Interviewer: What chemical problem does this site pose for a binder?

Designer: It mixes oily side chains with many arginines and lysines, so a partner has to cover nonpolar surface while accommodating positive charge. The target is a cytotoxic translational repressor of a toxin-antitoxin stability system, from unclassified Opitutaceae. Every structure and binding effect here is computed, not measured.

Interviewer: The target sequence is: MSGKHPAYTVRARAQVYAFMQTLGLEDARKLKRAIKGLADGRGNIHALSEPLDGFYRLRQGGYRVVFWYRSGKIIECVFAERRSVIYELLQGEILARLRTGET

The starting design, a 77-residue minibinder, is: NLKKLIYKINKIAKKLFKAAKKAEEISEELEKKYGKDSKIAIKALELADEAFAFVDQAYDLYFYLNELKEEEEKKKQ

The two are predicted to dock like this:
Amino acid sequence: MSGKHPAYTVRARAQVYAFMQTLGLEDARKLKRAIKGLADGRGNIHALSEPLDGFYRLRQGGYRVVFWYRSGKIIECVFAERRSVIYELLQGEILARLRTGET
Amino acid sequence: NLKKLIYKINKIAKKLFKAAKKAEEISEELEKKYGKDSKIAIKALELADEAFAFVDQAYDLYFYLNELKEEEEKKKQ
């Protein structure tokens, strides 16, 4: 299988864990399992487009996880929220990061 | 019993999360003061990354204990 993805270390940032703490047990368990599956390239993944180029989203049930590929084979999950809320919060969080500079 | 252990590990996970947030804040402060490429900023970020790895492990145990509790409840049927 030449198309196998390289192994990644999956890291979640503070907001993701804070969001998970607000969920019921079953939803929190499923969300964490879906995040772990990213290490093997698993999940319902879409690349995000402008103004959020360079980020990806993982869909799990009524929830979204935003992540990106960090150097060192790390998948970093930076935001999680309900489907209906994620657009507004994502724009605010990502645009703030772009304003602080990069490169 | 499992209910008490689940409660205790959940409290541990929340305490580890608070510590990991503080490590992240320290990392950001050091980056601003000494630059993101400085040795000290890099070391602080590594600490924050490891702290969040402990948070993740605590949640793994929390979910595993809940699975064991569910399995024990099914055996009573």

Each round mutates the baseline, the best binder so far. What does aspartate 60 to tryptophan do?

Designer: It is predicted to destabilize the complex. Asp60, on the binder's second helix, forms salt bridges with target Lys32 and Lys36. Tryptophan instead rests against target Arg29 and Lys32, and the binder shifts, gaining some contacts but losing its salt bridge to target Arg70. Bulk seems a poor trade for charge here.

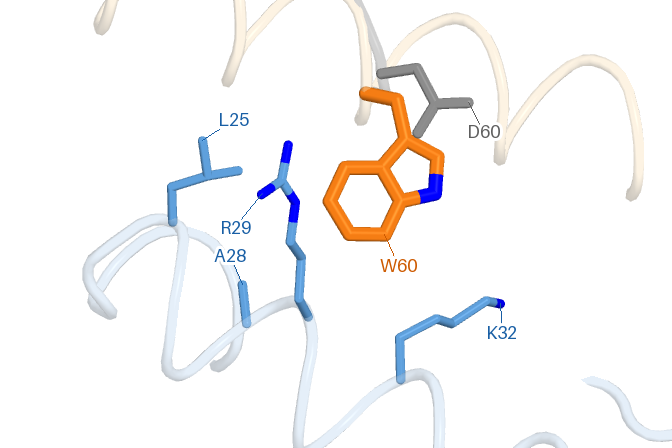
Aspartate 60 to tryptophan near target Arg29 and Lys32, with the old binder overlaid on the new pose, the old side chain gray, the new orange and target residues blue. Only one of the repeated predictions is pictured each time, with dashes for its possible hydrogen bonds; only those that persist from model to model count as bonds in the text.

Interviewer: And phenylalanine 63 to leucine?

Designer: The prediction is a less stable complex, with no reliable placement of the binder. Phe63, on the second helix, lies against target Leu25, Ala28, Arg29 and Lys32. Leucine is also oily, but probably too small to span that patch.

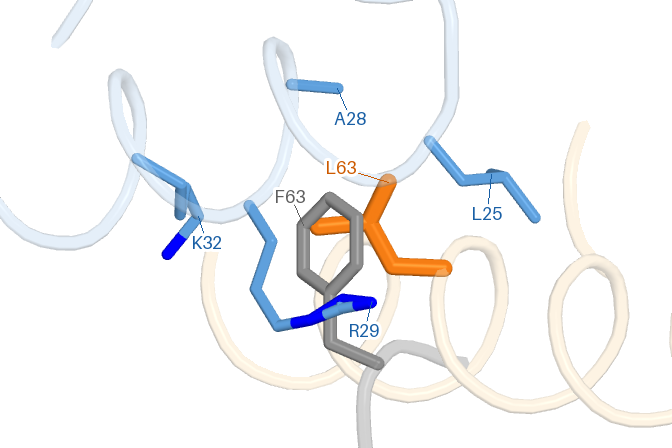
Phenylalanine 63 to leucine, with target Leu25, Ala28, Arg29 and Lys32.

Interviewer: What about aspartate 56 to glutamate?

Designer: That is predicted to destabilize the complex greatly. From the second helix, Asp56 hydrogen-bonds to target Tyr17 and pairs with target Lys32. Glutamate keeps the charge, yet the binding pose becomes uncertain, suggesting that its extra carbon misplaces the carboxylate.

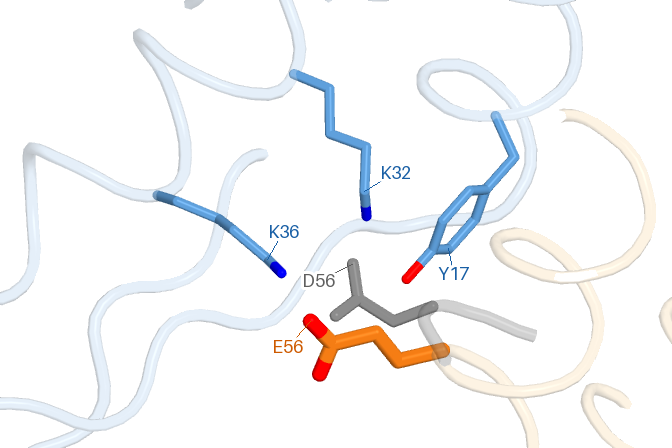
Aspartate 56 to glutamate, with target Tyr17, Lys32 and Lys36.

Interviewer: How does phenylalanine 52 to methionine fare?

Designer: It is predicted to stabilize the complex, and joins the baseline. The ring, on the second helix, touches target Arg13, Ala14 and Tyr17; methionine keeps Ala14 and Tyr17. Binder Glu24 now reaches target Ala14, and binder Glu28 pairs with target Arg13. A slimmer, flexible chain may let the first helix settle closer.

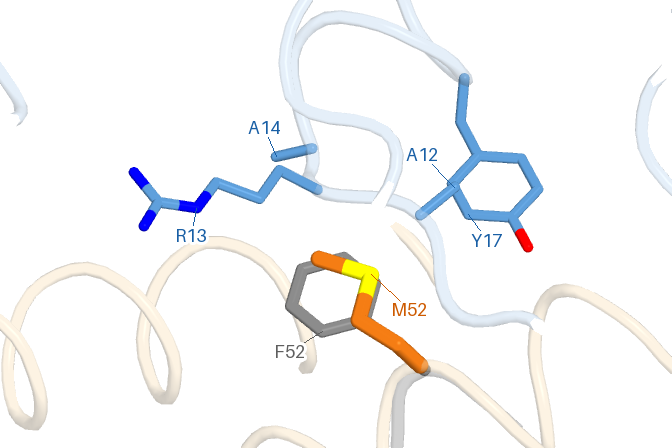
Phenylalanine 52 to methionine, with target Arg13, Ala14 and Tyr17.

Interviewer: And aspartate 56 to serine?

Designer: A large destabilization is predicted, with no dependable pose. Serine is shorter and uncharged, so it cannot form the salt bridge to target Lys32 and may fall short of target Tyr17.

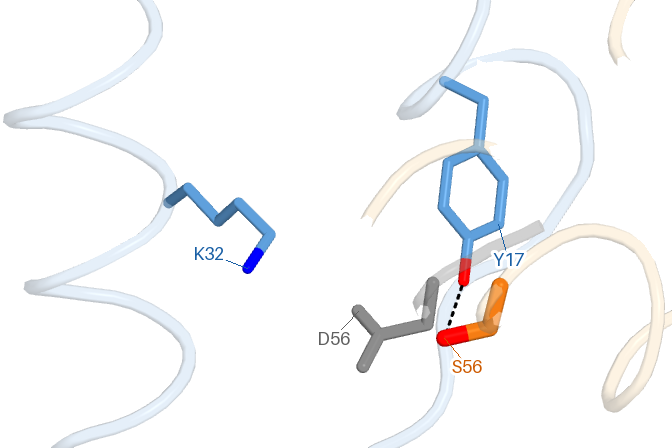
Aspartate 56 to serine, with target Tyr17 and Lys32.

Interviewer: What happens with alanine 48 to lysine?

Designer: The complex is predicted to be more stable, so Lys48 is carried forward with Met52. The alanine, on the second helix, has no consistent target contact. Lysine reaches Glu76 on a target strand, and that salt bridge apparently outweighs repulsion from target Arg13 and Arg70 nearby.

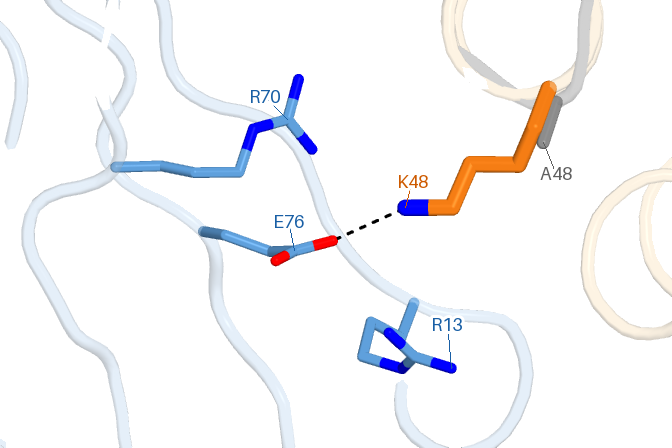
Alanine 48 to lysine, with target Arg13, Arg70 and Glu76.

Interviewer: And glutamate 24 to aspartate?

Designer: It is predicted to destabilize the complex sharply, leaving the binder's position unresolved. Glu24, on the first helix, leans on target Arg13 and Ala14 and hydrogen-bonds to the Ala14 backbone. Aspartate is probably too short for that bond.

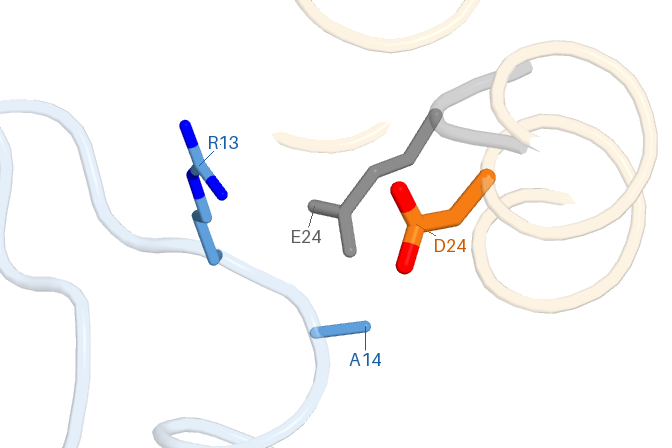
Glutamate 24 to aspartate, with target Arg13 and Ala14.

Interviewer: What about phenylalanine 17 to histidine, glutamate 28 to serine and alanine 53 to leucine together?

Designer: They are predicted to destabilize the complex severely, and no clear pose emerges. On the first helix, Phe17 covers target Ala14, Tyr17 and Ala18, while Glu28 pairs with target Arg13. Ala53, on the second, only grazes target Arg11. Added polarity, lost charge or crowding could each contribute; this round cannot separate them.

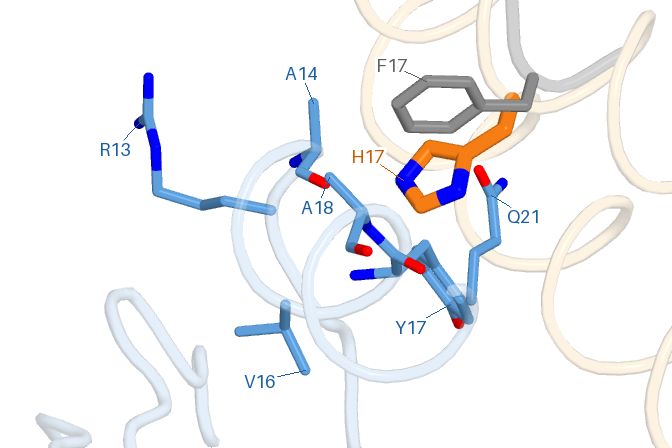
Phenylalanine 17 to histidine, overlaid on the earlier pose, with target Ala14, Tyr17 and Ala18.

Interviewer: And leucine 45 to glutamate, aspartate 56 to leucine and tyrosine 62 to phenylalanine?

Designer: The predicted complex is far less stable, with no trustworthy pose. All lie on the second helix, where Leu45 touches target Arg70 and Tyr62 touches target Leu25. Leucine at 56 cannot make aspartate's bonds to target Tyr17 and Lys32, which makes it a suspect, but the mutations are not tested apart.

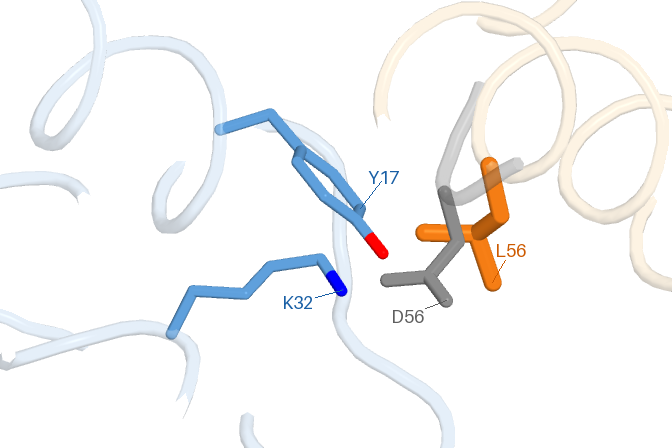
Aspartate 56 to leucine, overlaid on the earlier pose, with target Tyr17 and Lys32.

Interviewer: What does phenylalanine 17 to histidine do alone?

Designer: It is predicted to destabilize the complex greatly, again leaving the pose uncertain, so it could account for the earlier combined loss. The smaller, more polar ring presumably suits the nonpolar patch of target Ala14, Tyr17 and Ala18 poorly.

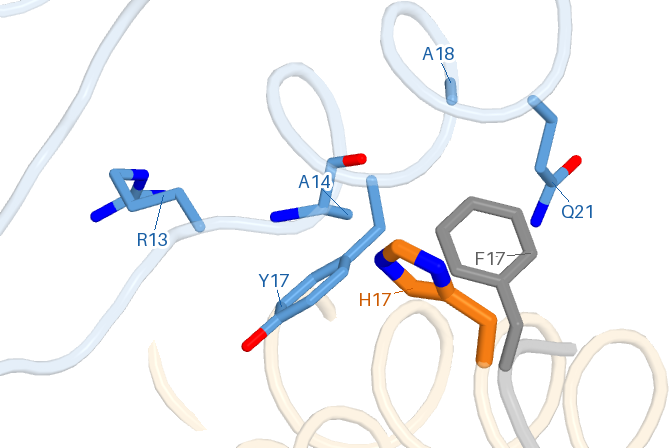
Phenylalanine 17 to histidine alone, overlaid on the earlier pose, with target Ala14, Tyr17 and Ala18.

Interviewer: And methionine 52 to tyrosine?

Designer: Strong destabilization is predicted. In this baseline methionine touches target Arg13, Ala14 and Tyr17, whereas tyrosine lies against target Arg11. The binder shifts, and its Phe17 leaves target Ala18. Since phenylalanine also trails methionine, the space may disfavor rigid rings, especially one lengthened by a hydroxyl.

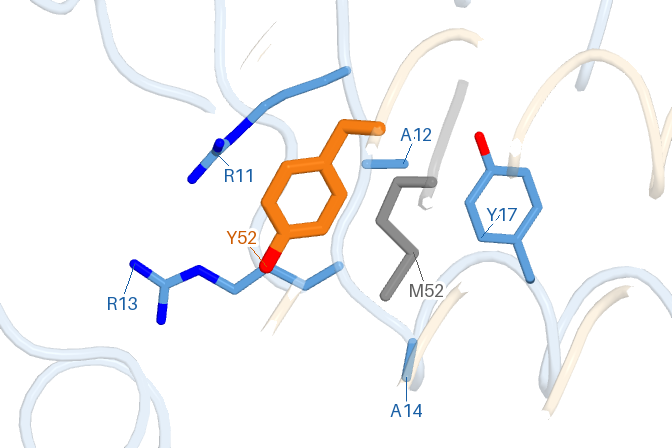
Methionine 52 to tyrosine, with target Arg11, Arg13, Ala14 and Tyr17.

Interviewer: How about tyrosine 59 to valine?

Designer: That is predicted to destabilize the complex substantially. Tyr59, on the second helix, contacts target Tyr17 and Met20 and hydrogen-bonds to target Gln21. Valine touches target Tyr17 and Lys32 but loses Met20 and Gln21, so reach and the hydroxyl both plausibly matter.

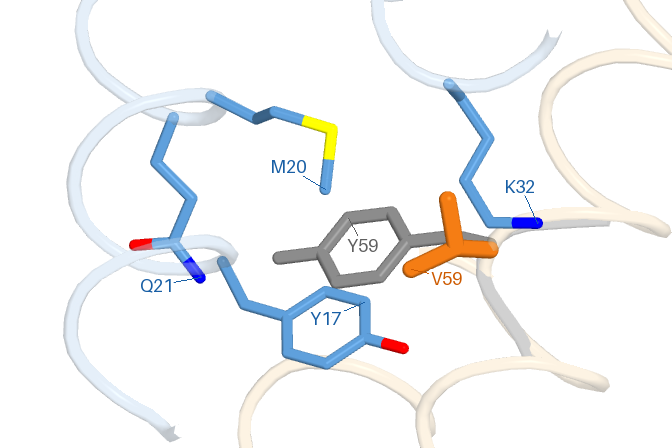
Tyrosine 59 to valine, with target Tyr17, Met20, Gln21 and Lys32.

Interviewer: What about glutamate 24 to tyrosine, glutamate 28 to tryptophan and aspartate 60 to tyrosine?

Designer: Together they give a much less stable predicted complex, without a credible pose. Bulky, neutral rings replace acids that engage target Arg13, the Ala14 backbone and Lys32. Lost charge pairing or crowding could explain it, but no single mutation can be blamed.

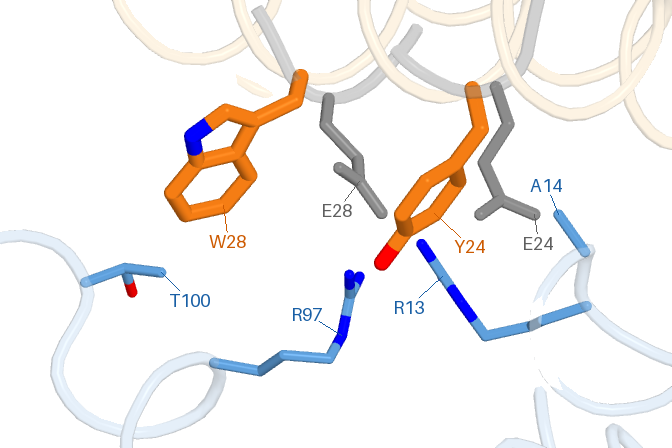
Glutamate 24 to tyrosine and glutamate 28 to tryptophan, overlaid on the earlier pose, with target Arg13, Ala14, Arg97 and Thr100.

Interviewer: And phenylalanine 17 to arginine?

Designer: It is predicted to destabilize the complex heavily, and the binder finds no convincing position. A flexible, charged chain is probably poor cover for target Ala14, Tyr17 and Ala18, particularly on an already positive surface.

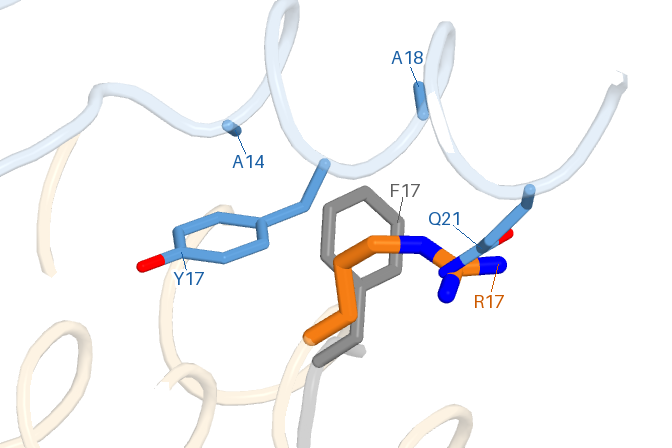
Phenylalanine 17 to arginine, overlaid on the earlier pose, with target Ala14, Tyr17 and Ala18.

Interviewer: And phenylalanine 17 to tyrosine?

Designer: Predicted stability is essentially unchanged, so the baseline keeps phenylalanine. Tyrosine covers the same target Ala14, Tyr17 and Ala18. Set against histidine and arginine, this suggests that the six-membered ring is what counts.

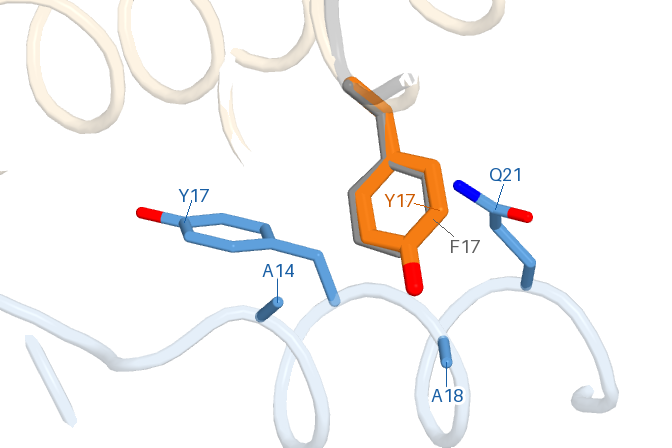
Phenylalanine 17 to tyrosine, with target Ala14, Tyr17, Ala18 and Gln21.

Interviewer: What about isoleucine 9 to glutamine, glutamate 28 to aspartate and alanine 53 to glycine?

Designer: The set is predicted to stabilize the complex and enters the baseline. Position 9, on the first helix, makes no lasting target contact either way. Asp28 keeps the salt bridge to target Arg13, and Gly53 still just brushes target Arg11. These contacts don't explain the gain, and no one mutation can take credit.

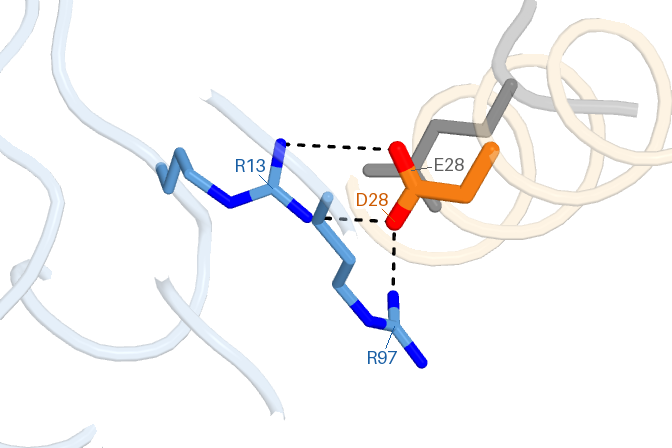
Glutamate 28 to aspartate, with target Arg13 and Arg97.

Interviewer: And aspartate 56 to tyrosine?

Designer: A major destabilization is predicted, with the pose again in doubt. Tyrosine is large and neutral. Taken with glutamate and serine, it suggests that bridging target Tyr17 and Lys32 needs both aspartate's charge and its length.

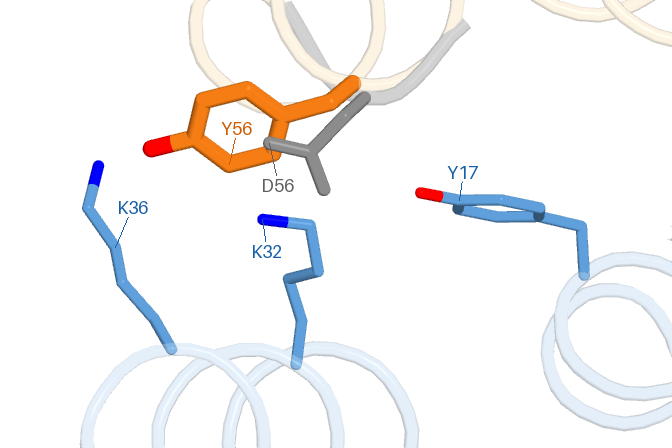
Aspartate 56 to tyrosine, overlaid on the earlier pose, with target Tyr17, Lys32 and Lys36.

Interviewer: Which design comes out best overall?

Designer: The one carrying Gln9, Asp28, Lys48, Met52 and Gly53. It is predicted to form a far more stable complex than the starting design, with a confidently modelled interface.

Its sequence is: NLKKLIYKQNKIAKKLFKAAKKAEEISDELEKKYGKDSKIAIKALELKDEAMGFVDQAYDLYFYLNELKEEEEKKKQ

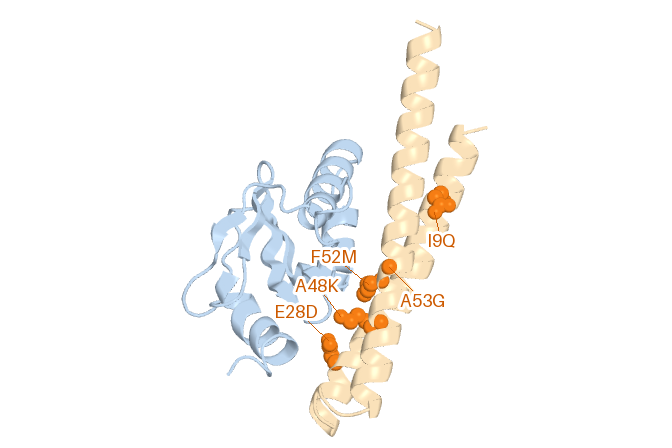
The whole final complex, with the target pale blue, the binder pale orange and side chains that differ from the start as orange spheres.

Interviewer: So what does this target want from a binder?

Designer: The predictions favor a nonpolar center edged with well-placed charges. Around target Ala14 and Tyr17, they favor phenylalanine or tyrosine at binder position 17 and flexible methionine at 52. Binder Tyr59 reaches target Met20 and Gln21, and binder Phe63 spans the patch around target Leu25.

Among the binder's acids, length appears crucial for Glu24, at the target Ala14 backbone, and for Asp56, between target Tyr17 and Lys32. Binder Asp60 pairs with the target's lysines, either acid at 28 reaches target Arg13, and binder Lys48 finds target Glu76. Binder Asp49, Glu67 and Glu70 also pair with target arginines, though no round tests them.

The predictions disfavor histidine or arginine at 17, rings at 52, smaller aliphatic side chains at 59 or 63, shortening Glu24, tryptophan at 60 and every tested replacement of Asp56.